User: The target is a CheW-like domain-containing protein from Gammaproteobacteria, possibly just one domain of it: MNPFALLVDIDRRSRAKALGIPQQVEVRRTWSGIGFRLGDVHLLSAMGEVREILEYPSLTRVPGAQEWVRGIANVRGNLLTIVDMNGFFFGKPTTIRNRTRVLELRHGGLAAGLVVDEVFGMRHFFDEDKTNDKPLTEEALMALMNGGYRQGDRIWGELNMYKLAEDPRFLHVAAQH

The starting design is a 63-residue minibinder: SFLTELAFSEVEKLRVRFGAETVDRFRDEFLERKGYDSLEDVPTEELLDFVMEAFDKGVEERQ

Predicted complex (target, then binder):
């Protein structure tokens, strides 16, 4: 931790404790997200941005839809447009396997399911591991990241699900159903 | 739900990392504050909030 980060950290902890007991306590703020993979890219979604994680569902095909729209699924009585995220970003369909998962995204009336290659579960990071660096990948995917988090030699890209949900290209496809 | 199962799996990981007694205390404090009898009664969103709070508390107490 550099000297300026330490001074800021001490000040935050002192303010947080001033109402109770004066003490010097180091408070390391953390961030948590759902880890998942698209191709060889490791990504994170902030907790709360994904409504649910599903197994790959049975689908009804949508005639005339873009090739990366897999179809419509009925999830607990609600319709969900299933979008193949490898198709959307990389132009290549996801190979469906036992570990394939669907991230349920609900935002501003949009209900979409994002097909991803696998889900790693919850990942925890310290705020000091936050970086503006992004994993190298397609520009369109990088543009939707809020930087990333370092873990060892890897940078996990933080995919902003709200930016994705508001992206005109994504909305054009996901919202039509 | 997968998120519910994930949350319970994360609670078990926390118990290993920070100690069962420590995390069980965090759980009991959370349940009392929220008015639930057990984590199984907690809606998924709040259960995930517990996991995040417990991680923060565990890190803080280790320092």
């Amino acid at each position: 931790m550099n000297p300026f980060a330490l001074l800021v950290d001490i000040d935050r902890r002192s303010r947080a404790k001033a109402l109770g007991i004066p003490q010097q306590v180091e408070v390391r703020r953390t961030w948590s997200g759902i880890g998942f993979r698209l191709g060889d890219v490791h990504l994170l979604s902030a907790m709360g941005e994904v409504r649910e994680i599903l197994e790959y569902p049975s689908l009804t095909r949508v005639p005339g839809a873009q090739e990366w729209v897999r179809g419509i699924a009925n999830v607990r009585g609600n319709l969900l447009t299933i979008v193949d995220m490898n198709g959307f970003f990389f132009g290549k369909p996801t190979t469906i396997r036992n570990r394939t998962r669907v991230l349920e995204l609900r935002h501003g009336g949009l209900a979409a399911g994002l097909v991803v290659d696998e889900v790693f579960g919850m990942r925890h990071f310290f705020d000091e591991d936050k970086t503006n660096d992004k994993p190298l990948t397609e520009e369109a995917l990088m543009a939707l990241m809020n930087g990333g988090y370092r873990q060892g030699d890897r940078i996990w890209g933080e995919l902003n699900m709200y930016k994705l949900a508001e992206d005109p290209r994504f909305l054009h496809v996901a919202a039509q159903h | 739900s997968f998120l519910t199962e994930l949350a319970f799996s994360e609670v078990e990981k926390l118990r290993v990392r920070f100690g069962a007694e420590t995390v069980d205390r965090f759980r009991d404090e959370f349940l009392e504050r929220k008015g639930y009898d057990s984590l199984e009664d907690v809606p998924t969103e709040e259960l995930l909030d517990f996991v995040m709070e417990a991680f923060d508390k565990g890190v803080e107490e280790r320092q």

Where do they meet?

Model: The site is mostly target strands, including T30, S32, E52, I53, G121, M122, H124 and F126, plus loop residues such as M47. The binder covers it with its N-terminus, helix 1 and helix 3. All structures and effects described here are computed by a model, not measured.

User: Binder E10, in helix 1, lies against target M122 and hydrogen-bonds to target H124. What does E10D do?

Model: Predicted affinity is much lower, and the model cannot place the binder reliably. Aspartate keeps the charge but is one carbon shorter, so it probably struggles to reach H124. The parent sequence stays.

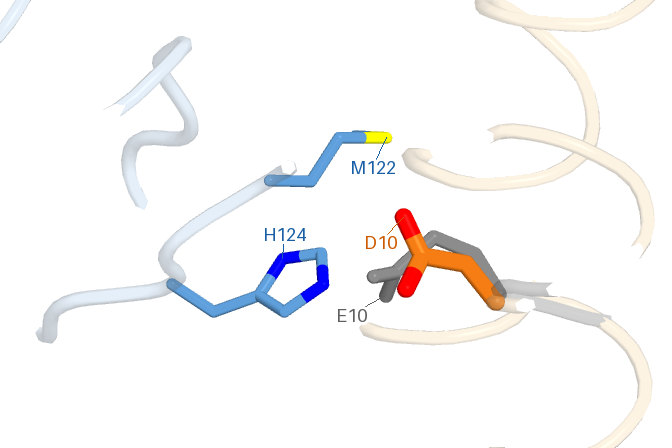
E10D laid onto the parent's pose near target M122 and H124, with the old side chain gray, the new one orange and target residues blue. The close-ups each come from a single predicted structure, whose polar contacts are dashed; only those that persist from model to model count as bonds in the text.

User: In helix 3, binder M52 rests on target S32 and M47. What about M52P?

Model: Predicted binding is improved, and M52P joins the parent sequence. Proline touches the same residues, while binder E10 adds packing against target H124 and binder Q63 leaves target R28. Proline usually disturbs a helix, but here its compact ring or constrained backbone may seat helix 3 better.

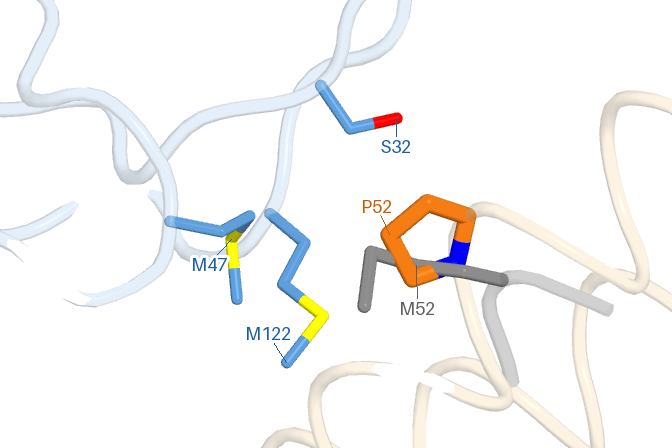
M52P with target S32, M47 and M122.

User: Next door, binder V51 contacts target M122. How does V51S fare?

Model: Predicted binding is sharply reduced, with no dependable pose. A small, polar serine is likely a poor substitute for valine's methyl groups against a nonpolar methionine.

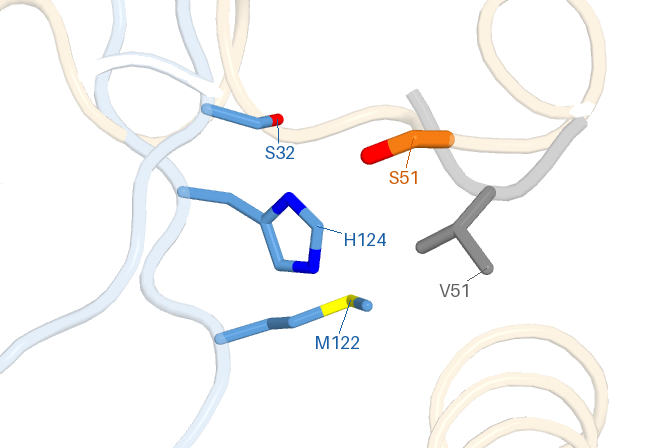
V51S overlaid on the parent's pose, with target S32, M122 and H124.

User: Binder E45, also in helix 3, has no consistent contact with the target. What happens with E45M?

Model: The variant has lower predicted affinity, and its placement is uncertain. The contacts don't explain this. The glutamate may matter through its charge or by supporting the binder's fold.

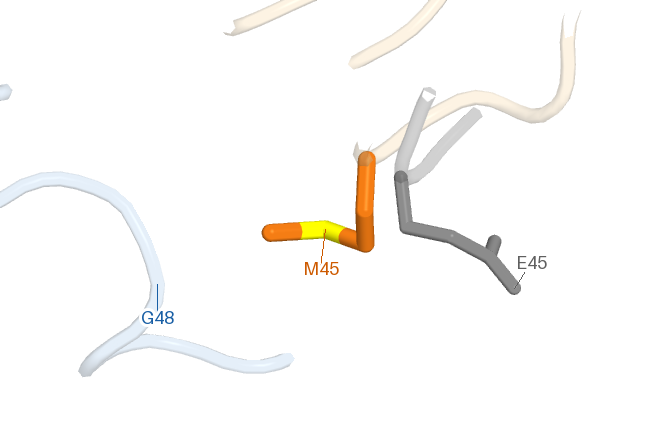
E45M with target G48.

User: Binder E53 is another helix 3 residue without a lasting target contact. And E53D?

Model: Predicted binding is reduced. The aspartate also stays clear of the target, but binder E10 loses its packing on target H124. Aspartate favors helices less than glutamate does, so the effect may be indirect.

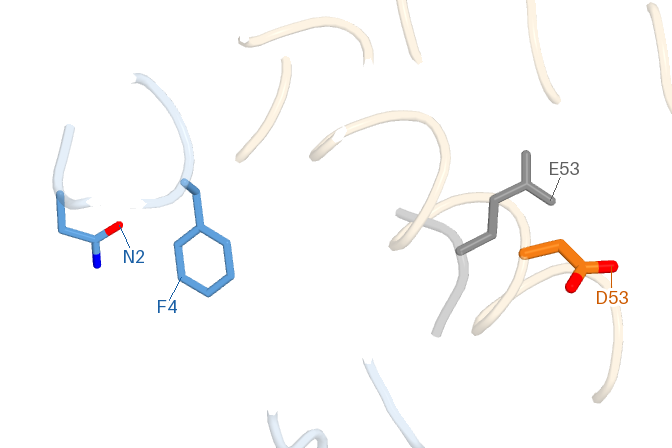
E53D with target N2 and F4.

User: Binder L48 sits against target M47 from helix 3. What does L48I give?

Model: Predicted affinity is higher, so the parent sequence now carries M52P and L48I. Isoleucine keeps M47 and also reaches target M122. Branching closer to the backbone seems to suit the surface these methionines form.

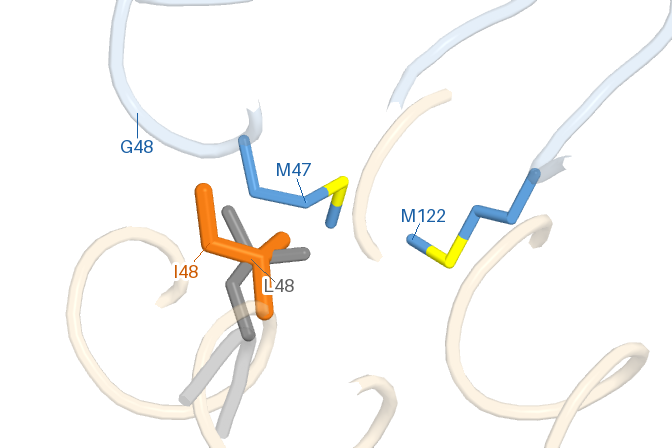
L48I with target M47, G48 and M122.

User: In helix 1, binder L6 now touches target G121. What about L6M?

Model: Predicted binding is essentially unchanged, and the parent sequence keeps leucine. Methionine contacts target I53 and M122 as well as G121, while binder V59 loses a contact with target T30. Either nonpolar side chain appears adequate, and wider contact brings no evident benefit.

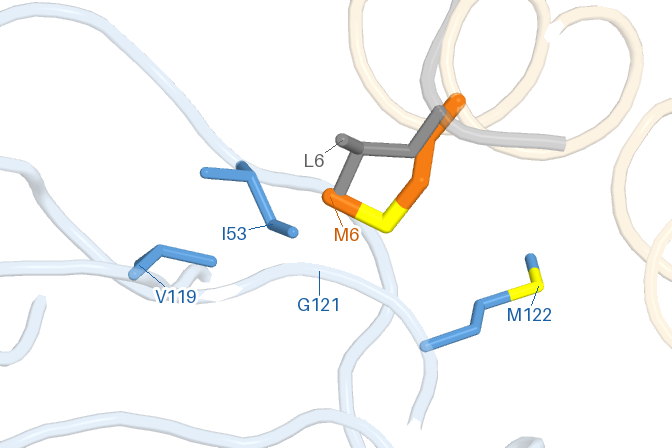
L6M with target I53, V119, G121 and M122.

User: Binder S1, at the N-terminus, hydrogen-bonds to target E52. How does S1E do?

Model: Predicted affinity falls a long way, and no convincing pose emerges. The change removes a hydroxyl donor and would put a negative charge beside target E52, so repulsion is a plausible cause.

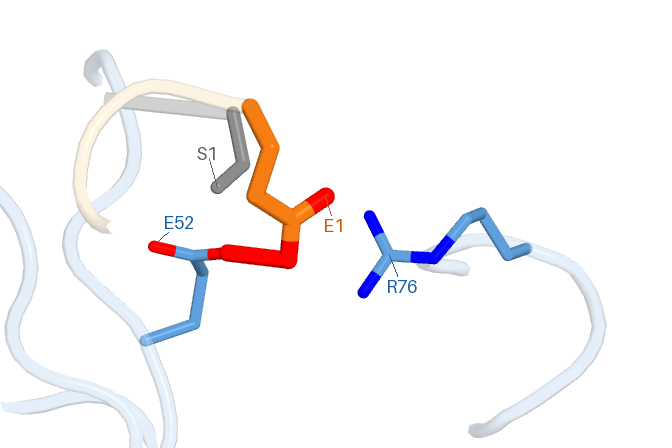
S1E with target E52 and R76.

User: Binder E10 now packs against target M122 and H124 and still hydrogen-bonds to H124. What about E10K?

Model: This variant has far lower predicted affinity and no reliable placement. Lysine has length but cannot accept a hydrogen bond. Taken with E10D, this suggests the position needs both glutamate's reach and its carboxylate.

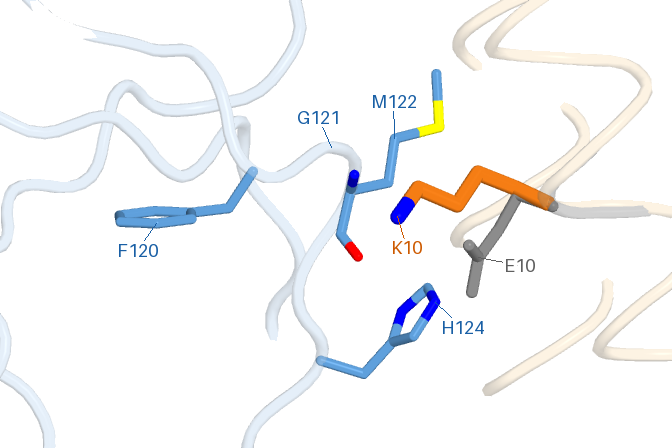
E10K laid onto the parent's pose, with target F120, G121, M122 and H124.

User: Binder P52 sits on target S32 and M47. What does P52A do?

Model: Predicted binding is greatly reduced. Alanine only grazes S32. Binder I48 loses target M122 and binder V59 loses target T30, although binder L6 picks up M122. Smallness alone apparently isn't enough, and the ring may both fill this spot and position the helix.

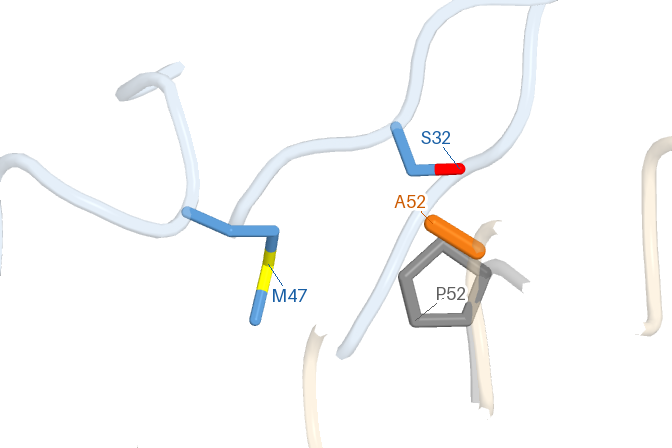
P52A with target S32 and M47.

User: Binder F55, in helix 3, lies across target T30 and H124. And F55Y?

Model: Predicted affinity is lower. Tyrosine keeps both contacts, binder L6 gains target M122, and binder D56 forms a salt bridge with target R29, but binder V59 loses T30. The added hydroxyl may be awkward to accommodate, though the contacts give no clear cause.

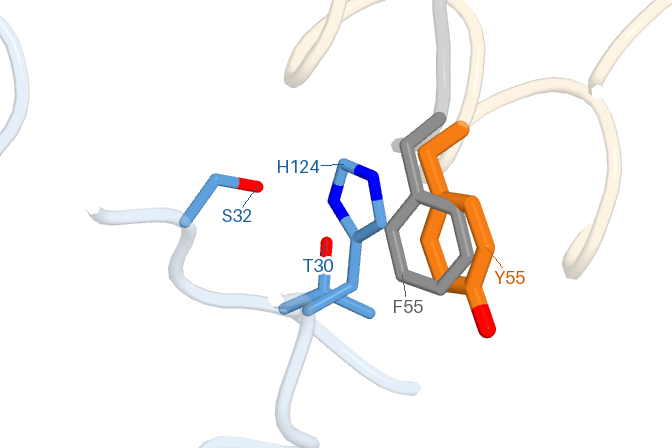
F55Y with target T30, S32 and H124.

User: Back at binder E45, which has no regular target partner, what does E45F do?

Model: Predicted binding is reduced by a wide margin, and the pose is again uncertain. Both nonpolar replacements do poorly, which hints that charge or polarity matters here, though no direct contact shows why.

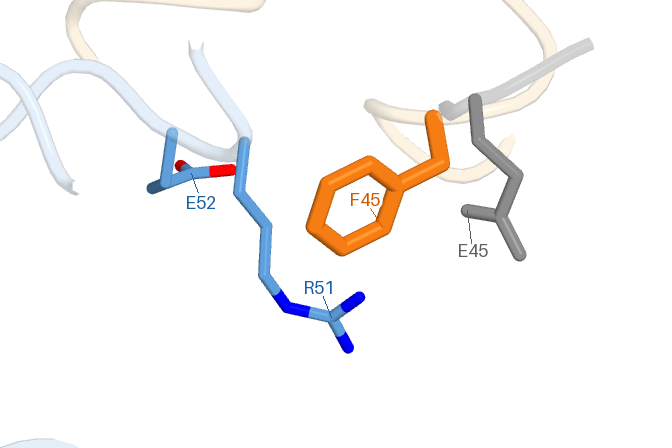
E45F with target R51 and E52.

User: What if binder P52, against target S32 and M47, takes a charge with P52D?

Model: Predicted affinity is far lower, and the model finds no trustworthy arrangement. Besides removing the ring, the change would press a carboxylate against nonpolar M47, which is probably costly.

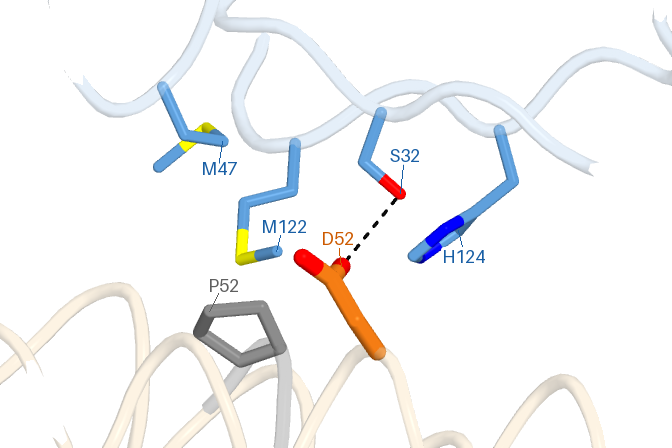
P52D with target S32, M47, M122 and H124.

User: P52M restores the original residue at that same contact with target S32 and M47, now alongside L48I. What happens?

Model: Predicted binding is strongly reduced. Methionine touches both residues, but the pose moves, binder I48 loses target M122, and binder V59 loses target T30. Alanine loses those same contacts, supporting the idea that proline sets how helix 3 lies.

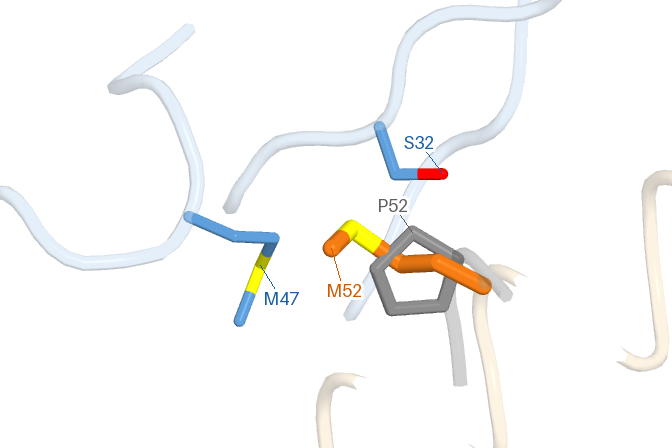
P52M with target S32 and M47.

User: Binder L3, in helix 1, packs against target E52 and makes a backbone hydrogen bond with it. What about L3M?

Model: Predicted affinity drops steeply. Methionine keeps those interactions and adds target I34 and I53, and binder L6 gains target M122. However, binder E10 no longer packs on target H124, and binder V59 leaves target T30. The longer side chain may nudge the binder out of its preferred fit.

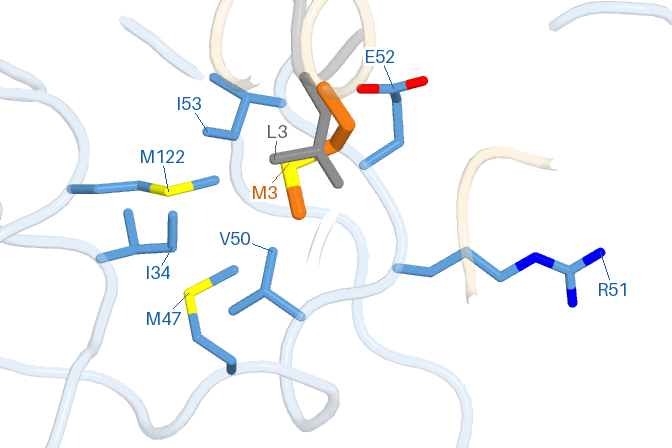
L3M with target I34, M47, V50, R51, E52, I53 and M122.

User: Late in helix 3, binder V59 touches target T30 and F126. How does V59A fare?

Model: Predicted affinity is higher, and V59A is carried into the parent sequence. Alanine keeps only F126, and binder I48 loses target M122, so neither lost contact seems essential. A smaller, helix-favoring residue may let this end settle more comfortably.

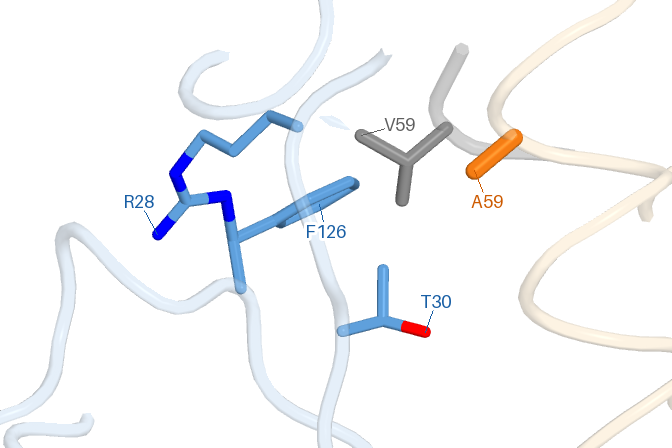
V59A with target R28, T30 and F126.

User: Binder D56, in helix 3, hydrogen-bonds to both the side chain and backbone of target T30. What does D56A do?

Model: Predicted binding is reduced. Alanine still touches T30, but its methyl group cannot make those hydrogen bonds, which likely accounts for the loss.

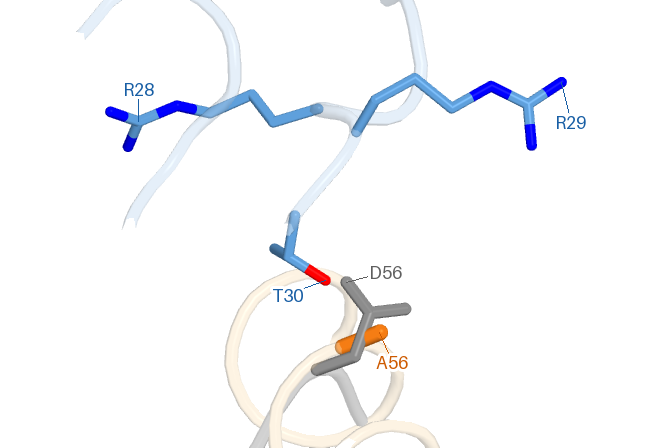
D56A with target R28, R29 and T30.

User: In this parent sequence, binder E10 still contacts target M122 and H124, with its hydrogen bond to H124. What does E10D do here?

Model: Once again predicted affinity is much lower, with no reliable pose. The helix 3 changes apparently don't make up for aspartate's shorter reach.

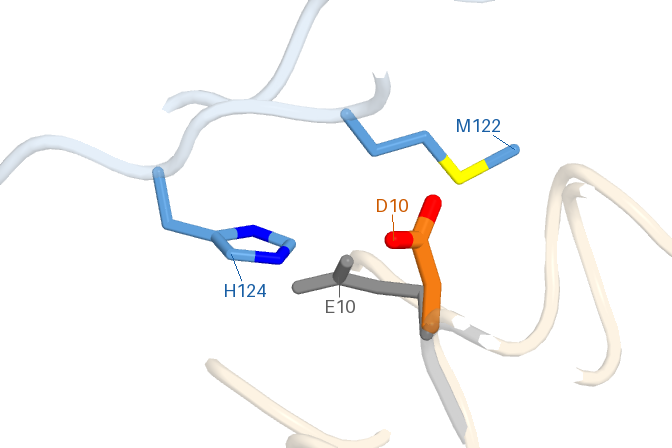
E10D overlaid on the current parent's pose, with target M122 and H124.

User: Which design is best overall?

Model: The one combining L48I, M52P and V59A. Its predicted binding is greatly improved over the start, and its interface is modelled with confidence. Its sequence is: SFLTELAFSEVEKLRVRFGAETVDRFRDEFLERKGYDSLEDVPTEELIDFVPEAFDKGAEERQ

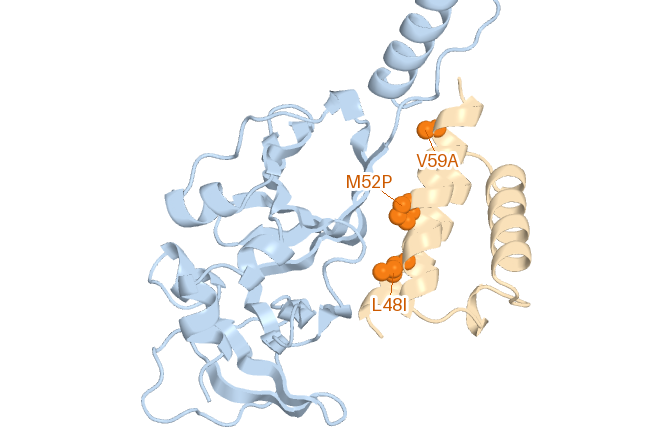
The final complex, with the target pale blue, the binder pale orange and side chains that differ from the start as orange spheres.

User: What does this target want from a binder?

Model: The predictions favor a closely fitted nonpolar surface with well-placed hydrogen bonds. On the binder's helix 3, that means I48 against target M47, nonpolar V51 against target M122, the P52 ring against target S32 and M47, and aromatic F55 across target T30, H124 and F126. A small A59 suits the spot beside target F126.

The favored polar partners on the binder are S1 for target E52, full-length E10 for target H124, and D56 for target T30. Binder L3 suits the area around target E52 and I53, while binder position 6 accepts leucine or methionine.

The predictions argue against an acid at binder position 1, methionine at 3, a shorter or positive residue at 10, serine at 51, tyrosine at 55, and giving up P52 or D56. They also favor keeping binder E45 and E53, although neither steadily touches the target. Extra contacts alone do not guarantee higher predicted affinity, and shape and placement seem to matter more.